The target is a bacterial MarR family transcriptional regulator, with the sequence: MSEKKTTVSPLEEHLGLWMRRVSNHVSQRFADGLAAREIAVAEWVLLRELFNAAAEPSALAERIGMTRGAITKIVDKLVAKGFAQRVSREDDRRFQRVELTAAGKKIVPILAEIADANDAACFAGLHKSERTQLIALLKKLADTMELRYIPTE

The starting design is a 70-residue minibinder: GLSYEDVVDNFLIDQVNNFYDFRVTQAFVRRTKRLKAAGASDEELEAVYERYKTAARLFKEFGIPPKELQ

Co-folded model of the target and the binder:
């Protein structure tokens, strides 16, 4: 009678709790780093997609997994900030392509450095060997769970 | 209030900006589509927006799937 379990396992025993806490911190710290330069995460996603080539809003929507309306809103913000512009071959209010301005092309490497620095800082408390082991363990779990990135092409 | 299209578009942007789970967004889009078909006002859609935004935040922070995913 006295051996009936009356408690649940402490959450601190679950790897999932720790993984979520670390992931949330890494993601939030990155978002804060972008915000210091007045860049939202959604704007960074578009800036990165446009870095190598101009694209039509419909193509961006498909690649990112957003609606065209959402892409248009993000593009409007990037245009207002001077990082992107619309190119049309005709006097047509429907935009044909979005491309980065010179300022947009200059800021993308800076934001990419913020991403690299954020990862390095968040995991600086691990020795190099521990970081290598952690990556290997996470990859093993992703394979076991059959996690796949969504193909972009 | 916000139009149906604005509500959906804004939620997608919020998902990306805040790293929210895509499954909450899918549930939100399905719910707002049903409400639009039933004649819901922009104010009603805005209320659903705020509820699902809260659910997305709690799911991210605590890992507990909200009822909105069921």
């Amino acid at each position: 009678m006295s051996e009936k379990k009356t408690t649940v396992s402490p959450l601190e025993e679950h790897l999932g709790l720790w993984m979520r806490r670390v992931s949330n911190h890494v993601s939030q710290r990155f978002a804060d780093g972008l915000a210091a330069r007045e860049i939202a995460v959604a704007e960074w996603v578009l800036l990165r997609e446009l870095f190598n080539a101009a694209a039509e809003p419909s193509a961006l929507a498909e690649r990112i997994g957003m609606t065209r309306g959402a892409i248009t809103k993000i593009v409007d913000k990037l245009v207002a900030k001077g990082f992107a512009q619309r190119v049309s071959r005709e006097d047509d209010r429907r935009f044909q392509r979005v491309e980065l301005t010179a300022a947009g092309k200059k800021i993308v490497p800076i934001l990419a450095e913020i991403a690299d620095a954020n990862d390095a800082a968040c995991f600086a408390g691990l020795h190099k060997s521990e970081r290598t082991q952690l990556i290997a363990l996470l990859k093993k779990l992703a394979d076991t769970m059959e996690l796949r990135y969504i193909p972009t092409e | 209030g916000l139009s149906y299209e604005d509500v959906v578009d804004n939620f997608l942007i919020d998902q990306v900006n805040n790293f929210y789970d895509f499954r909450v967004t899918q549930a939100f889009v399905r719910r707002t589509k049903r409400l639009k078909a039933a004649g819901a006002s922009d104010e009603e859609l805005e209320a659903v927006y705020e509820r699902y935004k809260t659910a997305a935040r709690l799911f991210k922070e605590f890992g507990i799937p909200p009822k909105e995913l069921q």

The binder's first helix lies across the site. Its D6, D9 and N10 meet target K73, while L12, I13 and V16 cover a largely nonpolar surface that includes target V41, A42, M66, A70 and I74. Binder N17 hydrogen-bonds to the backbone of target V41 and A42. Nearby, binder F19 rests on target S27 and V41, and binder K60 reaches target N24.

All structures and outcomes here are computational predictions, and none comes from an assay. Each candidate is made from, and compared with, the parent, meaning the best design so far.

## Candidate 1

What follows from F22R+V29I, both in the binder's second helix? The pair is predicted to be beneficial and becomes the parent. Neither position holds a steady contact with the target, before or after. Elsewhere, binder D9 gains a salt bridge to target K73, while binder N10 loses its hydrogen bond to that lysine. The charge pairing may help, but neither mutation can be credited alone.

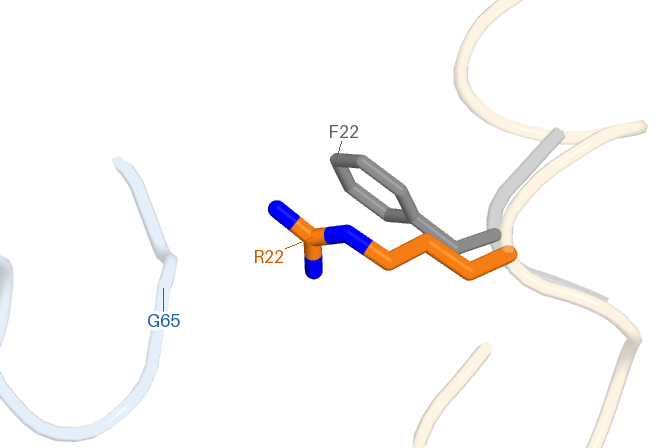
F22R is shown near target G65, with the old side chain in gray, the new one in orange and target residues in blue. Only one of the repeated predictions is pictured each time, with dashes for its possible hydrogen bonds; some don't hold up in repeat predictions, and the text doesn't count them.

## Candidate 2

How does L12I+F59L+E61I fare, with one mutation in the first helix and two in the third? It is inferior by the score and is dropped. Binder I12 keeps leucine's packing on target M66 and T67 and adds A70, while positions 59 and 61 still only graze the target. Binder N10 and F62 gain hydrogen bonds, but D9 loses both its salt bridge to target K73 and its bond to the A70 backbone, which may matter more.

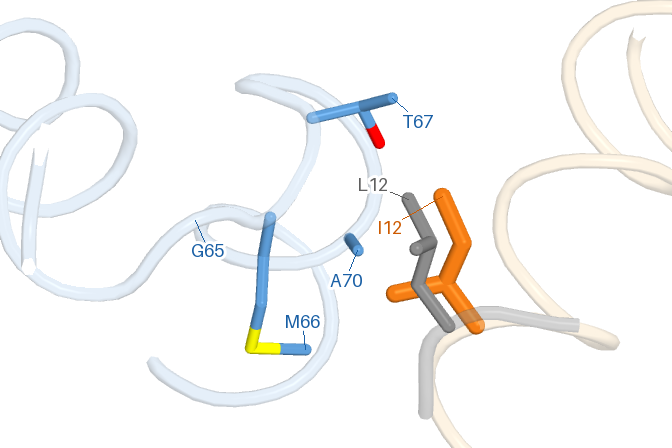
L12I is shown with target G65, M66, T67 and A70.

## Candidate 3

Can N10V+N17K replace two asparagines of the first helix? The change is predicted to be strongly deleterious, and the binder can no longer be placed with confidence. In the parent, N10 only brushes target K73, whereas N17 bonds to the backbone of target V41 and A42. Lysine is longer and cannot accept a hydrogen bond, making N17K the likelier cause, though it is not tested alone.

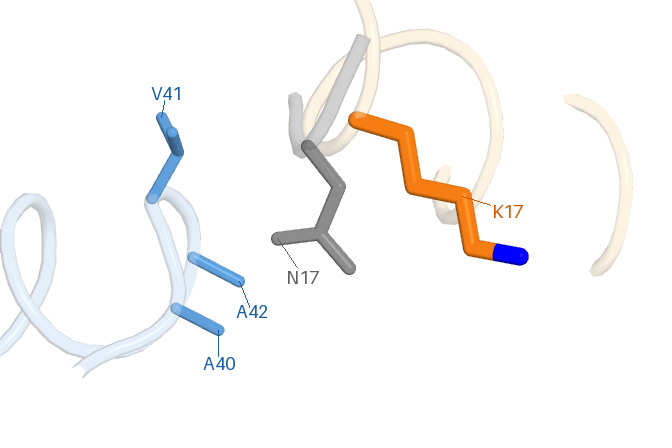
N17K is shown with target A40, V41 and A42.

## Candidate 4

What if two charges are reversed and a loop glycine enlarged, in D6K+K60E+G63W? This candidate is far inferior by the score. Binder E60 forms a salt bridge with target R20 and keeps the backbone bond to N24, and W63 settles against target G16, L17 and R20. However, the binder shifts, and both salt bridges to target K73, from positions 6 and 9, disappear. Placing a lysine near K73 plausibly contributes through repulsion.

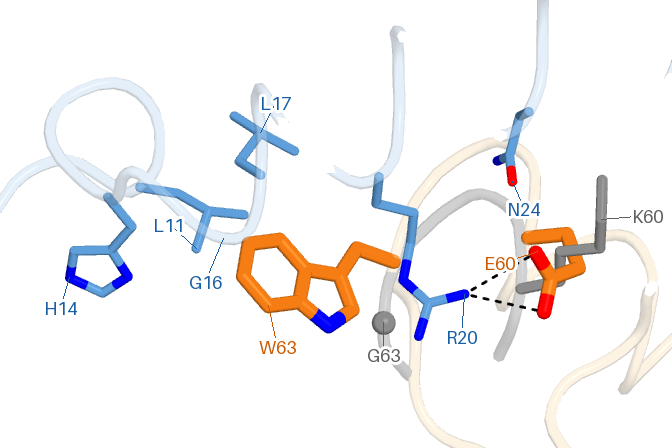
K60E and G63W are shown with target L11, H14, G16, L17, R20 and N24.

## Candidate 5

Where does F11M+L12Y+F62Y lead, with mutations in the first and third helices? It is superior by the score and takes over as parent. Binder Y12 lies on target M66 and T67 as leucine did, perhaps with a broader face. M11 has no steady target contact, and Y62 remains at the fringe of target R20. Binder R22 now rests on target G65 and hydrogen-bonds to its backbone, and N10 regains its bond to target K73. The gain may therefore be partly indirect, and it belongs to the three mutations together.

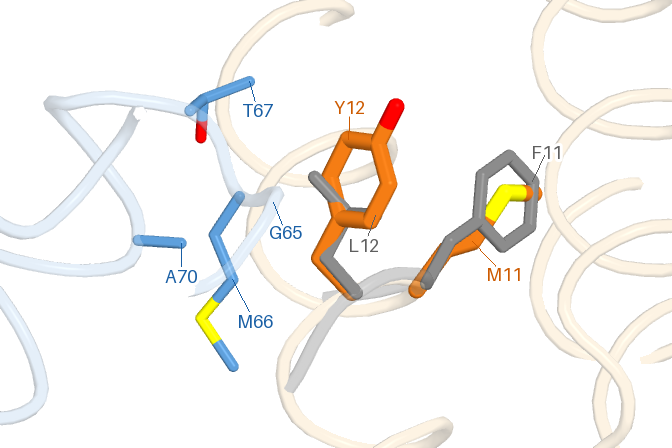
L12Y and F11M are shown with target G65, M66, T67 and A70.

## Candidate 6

Are the charge-preserving swaps and smaller side chain of D6E+R22K+Y62L tolerated? The set is predicted to be deleterious. Binder E6, one carbon longer than aspartate, loses the salt bridge to target K73. K22 leaves target G65 and pairs with E153 instead, while L62 stays marginal, like the tyrosine before it. Keeping a charge does not guarantee keeping its partner.

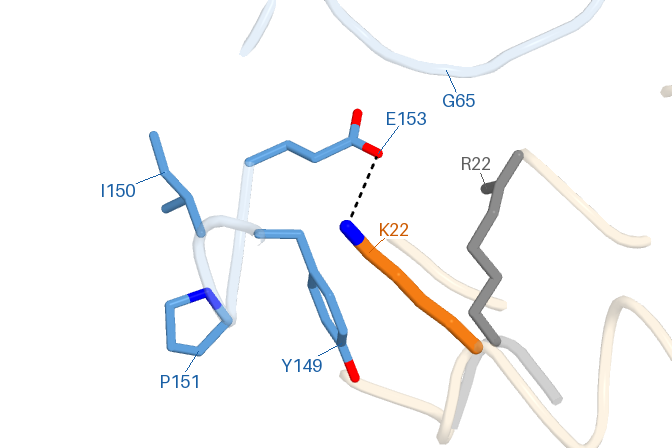
R22K is shown with target G65, Y149, I150, P151 and E153.

## Candidate 7

What happens to the first helix with D6S+N17K? The pair is predicted to be severely deleterious, leaving no reliable binding arrangement. Serine removes the charge that paired with target K73, and lysine replaces the amide that held the backbone of target V41 and A42. Both candidates containing N17K lose their placement, which strengthens the suspicion against it.

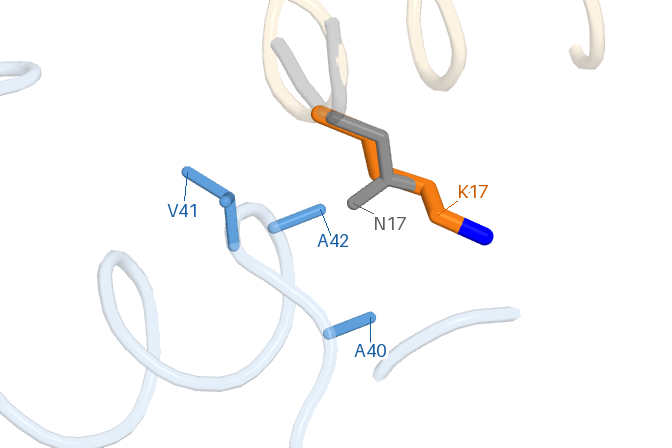
N17K, with the variant laid onto the earlier design's pose, is shown with target A40, V41 and A42.

## Candidate 8

Does S3T+L45F+A47K, near the binder's N-terminus and in its third helix, make a difference? It is predicted to be neutral, so the parent stays. None of these positions engages the target steadily in either form. Binder N10 loses its hydrogen bond to target K73 without evident cost, suggesting that this bond is dispensable.

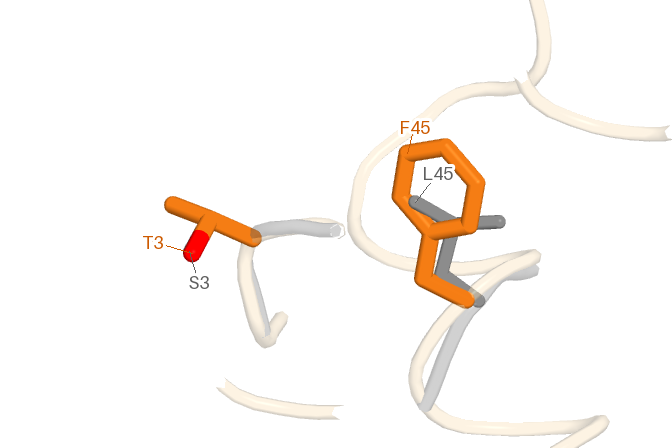
S3T and L45F are shown, with no target residue close enough to be drawn.

## Candidate 9

How about Y12W+N17V+R22D, spanning the first two helices? By the score it is greatly inferior, and its position on the target is uncertain. Valine has no polar group to bond with the backbone of target V41 and A42. Aspartate is much shorter than the arginine that reached target G65, and tryptophan adds bulk where tyrosine lay on M66 and T67. Any of the three could contribute.

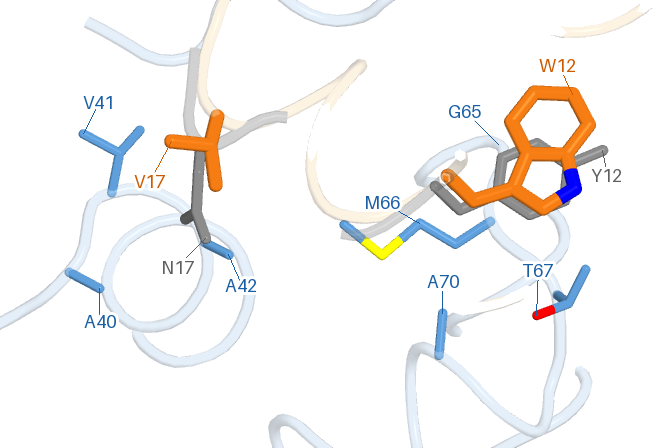
Y12W and N17V are shown with target A40, V41, A42, G65, M66, T67 and A70.

## Candidate 10

What comes of exchanging three acidic residues through D6M+D9E+E61D? The combination is predicted to be deleterious. Uncharged binder M6 cannot form the salt bridge to target K73. E9 keeps its own bridge and its packing on target G69, A70 and K73, but loses the hydrogen bonds to T67 and the A70 backbone. Aspartate's shorter reach seems to serve all these partners at once. Position 61 remains peripheral.

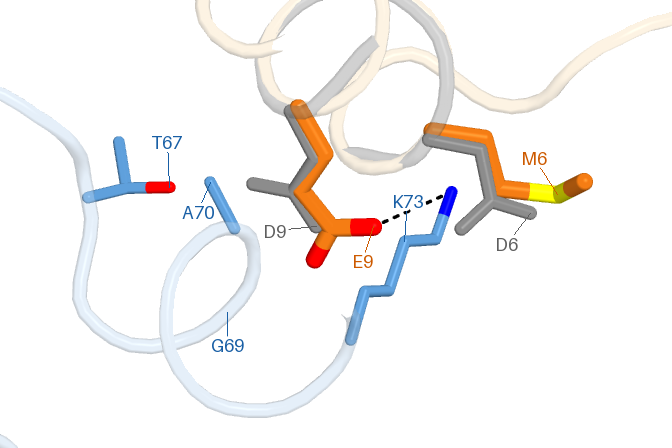
D9E and D6M are shown with target T67, G69, A70 and K73.

## Candidate 11

What is the effect of Y12E+R22E+F59A, which adds two acids and trims the third helix? The result is inferior by the score. Binder E12 retains the packing on target M66 and T67 and adds hydrogen bonds to T67 and its backbone. E22 gives up target G65 for a salt bridge with R148, and A59 still only skims R20. The new polar contacts may not repay the loss of the ring and the G65 bond.

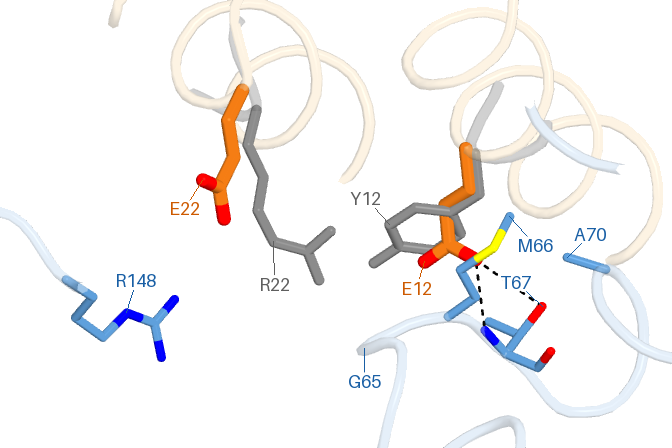
Y12E and R22E are shown with target G65, M66, T67, A70 and R148.

## Candidate 12

And if both mutations lie in the first helix, as in Y12E+V16I? This pair is also predicted to be deleterious. Binder E12 again bonds to target T67, and I16 covers the same target V41, A42 and M66 as valine. Binder R22, though unchanged, lets go of target G65. A charge beside nonpolar M66 may be a poor fit, but a cost from the larger I16 cannot be excluded.

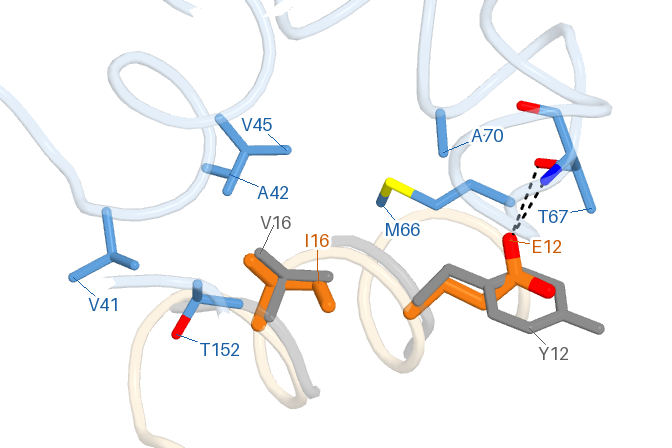
V16I and Y12E are shown with target V41, A42, V45, M66, T67, A70 and T152.

## Candidate 13

How does D6E+N17A+E61F, in the first and third helices, compare? It is inferior by the score, and by a wide margin. Binder A17 cannot make asparagine's bonds to the backbone of target V41 and A42, and E6 again loses the bridge to K73. Binder V16 moves from target V41 to V45, hinting that the helix has slipped. New packing of F61 on target N24 does not rescue the candidate.

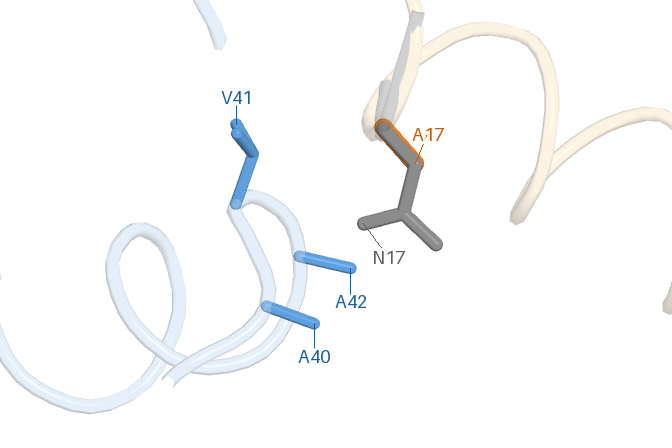
N17A is shown with target A40, V41 and A42.

## Candidate 14

Do two aromatics of the third helix matter when replaced through F59N+Y62R? The change is predicted to be neutral and is not carried forward. Both positions make only glancing contact with target R20, whether aromatic or polar, which probably explains the tolerance. Binder N10 again sheds its bond to target K73 with no apparent penalty.

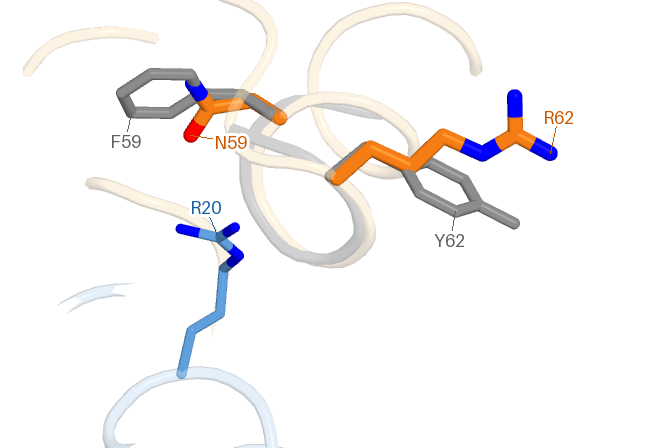
F59N and Y62R are shown with target R20.

## Candidate 15

What does D6E+N17S do in the first helix? It is predicted to be deleterious. Binder S17 keeps a hydrogen bond to the backbone of target A42 but not V41. Neither E6 nor D9 forms a salt bridge with target K73, and binder V16 again trades target V41 for V45. The setback is smaller than in candidate 13, possibly because serine does part of asparagine's job, although that candidate also carries E61F.

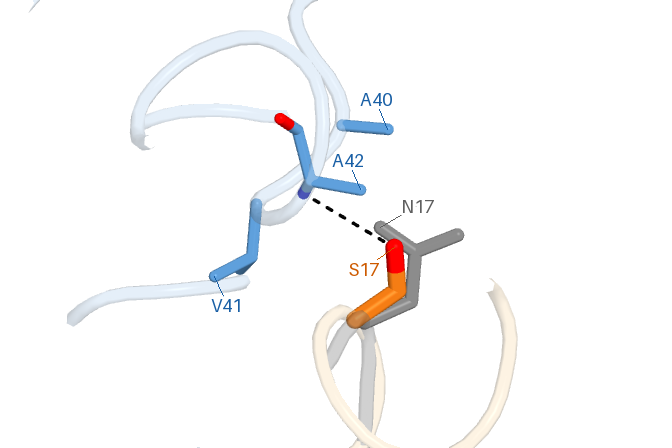
N17S is shown with target A40, V41 and A42.

## Candidate 16

What results when D9I+R22S removes a charge from each of the first two helices? The prediction is a strongly deleterious effect. Binder I9 still sits against target G69, A70 and K73, but cannot supply aspartate's hydrogen bonds or salt bridge. Binder D6 loses its bridge to K73 as well, and the short S22 no longer holds target G65. Packing alone appears insufficient here, though the two mutations are not separated.

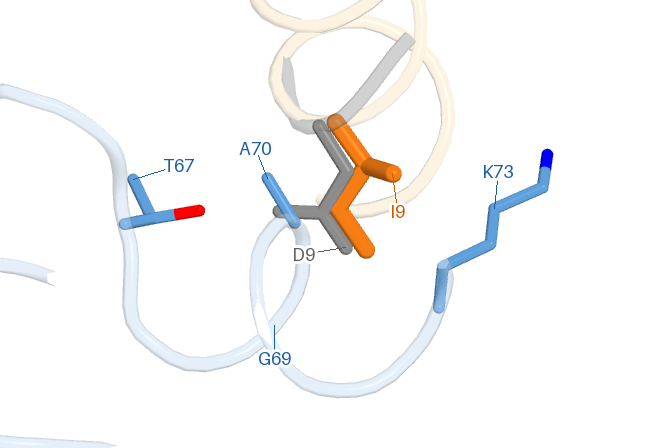
D9I is shown with target T67, G69, A70 and K73.

## What the predictions favor

The best design is candidate 5, which carries F11M+L12Y+F22R+V29I+F62Y. It is far superior to the start by the score, and its interface is modelled with confidence. Its sequence is: GLSYEDVVDNMYIDQVNNFYDRRVTQAFIRRTKRLKAAGASDEELEAVYERYKTAARLFKEYGIPPKELQ

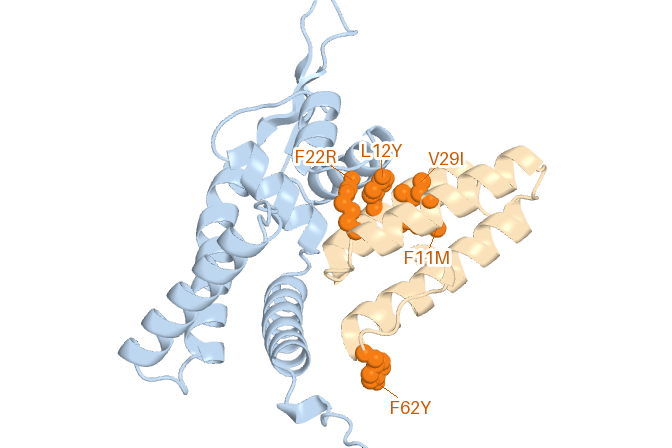
The whole final complex is shown with the target in pale blue, the binder in pale orange and the side chains that differ from the start as orange spheres.

Because mutations always come in groups, preferences at single positions are inferences. The predictions favor a first helix held by short polar side chains at both ends of a nonpolar patch. At one end, binder D6 and D9 pair with target K73, and D9 also bonds to T67 and the A70 backbone. At the other, binder N17 bonds to the backbone of target V41 and A42. Every candidate that replaces one of these three falls behind, even with glutamate for aspartate.

Between them, the favored design packs Y12 on target M66 and T67, I13 on A70, K73 and I74, and V16 on V41, A42 and M66. Binder R22 adds a bond to the target G65 backbone. Binder F19 and K60 extend the interface toward target S27 and N24, although F19, like I13, is never varied. Binder positions 3, 45, 47, 59 and 62 appear more tolerant.

The predictions argue against lysine or nonpolar residues at binder position 17, removing the acids facing target K73, and glutamate at position 12. They also discourage trading established contacts for new salt bridges to target R20, R148 or E153, since each such bridge appears only in a candidate inferior to its parent.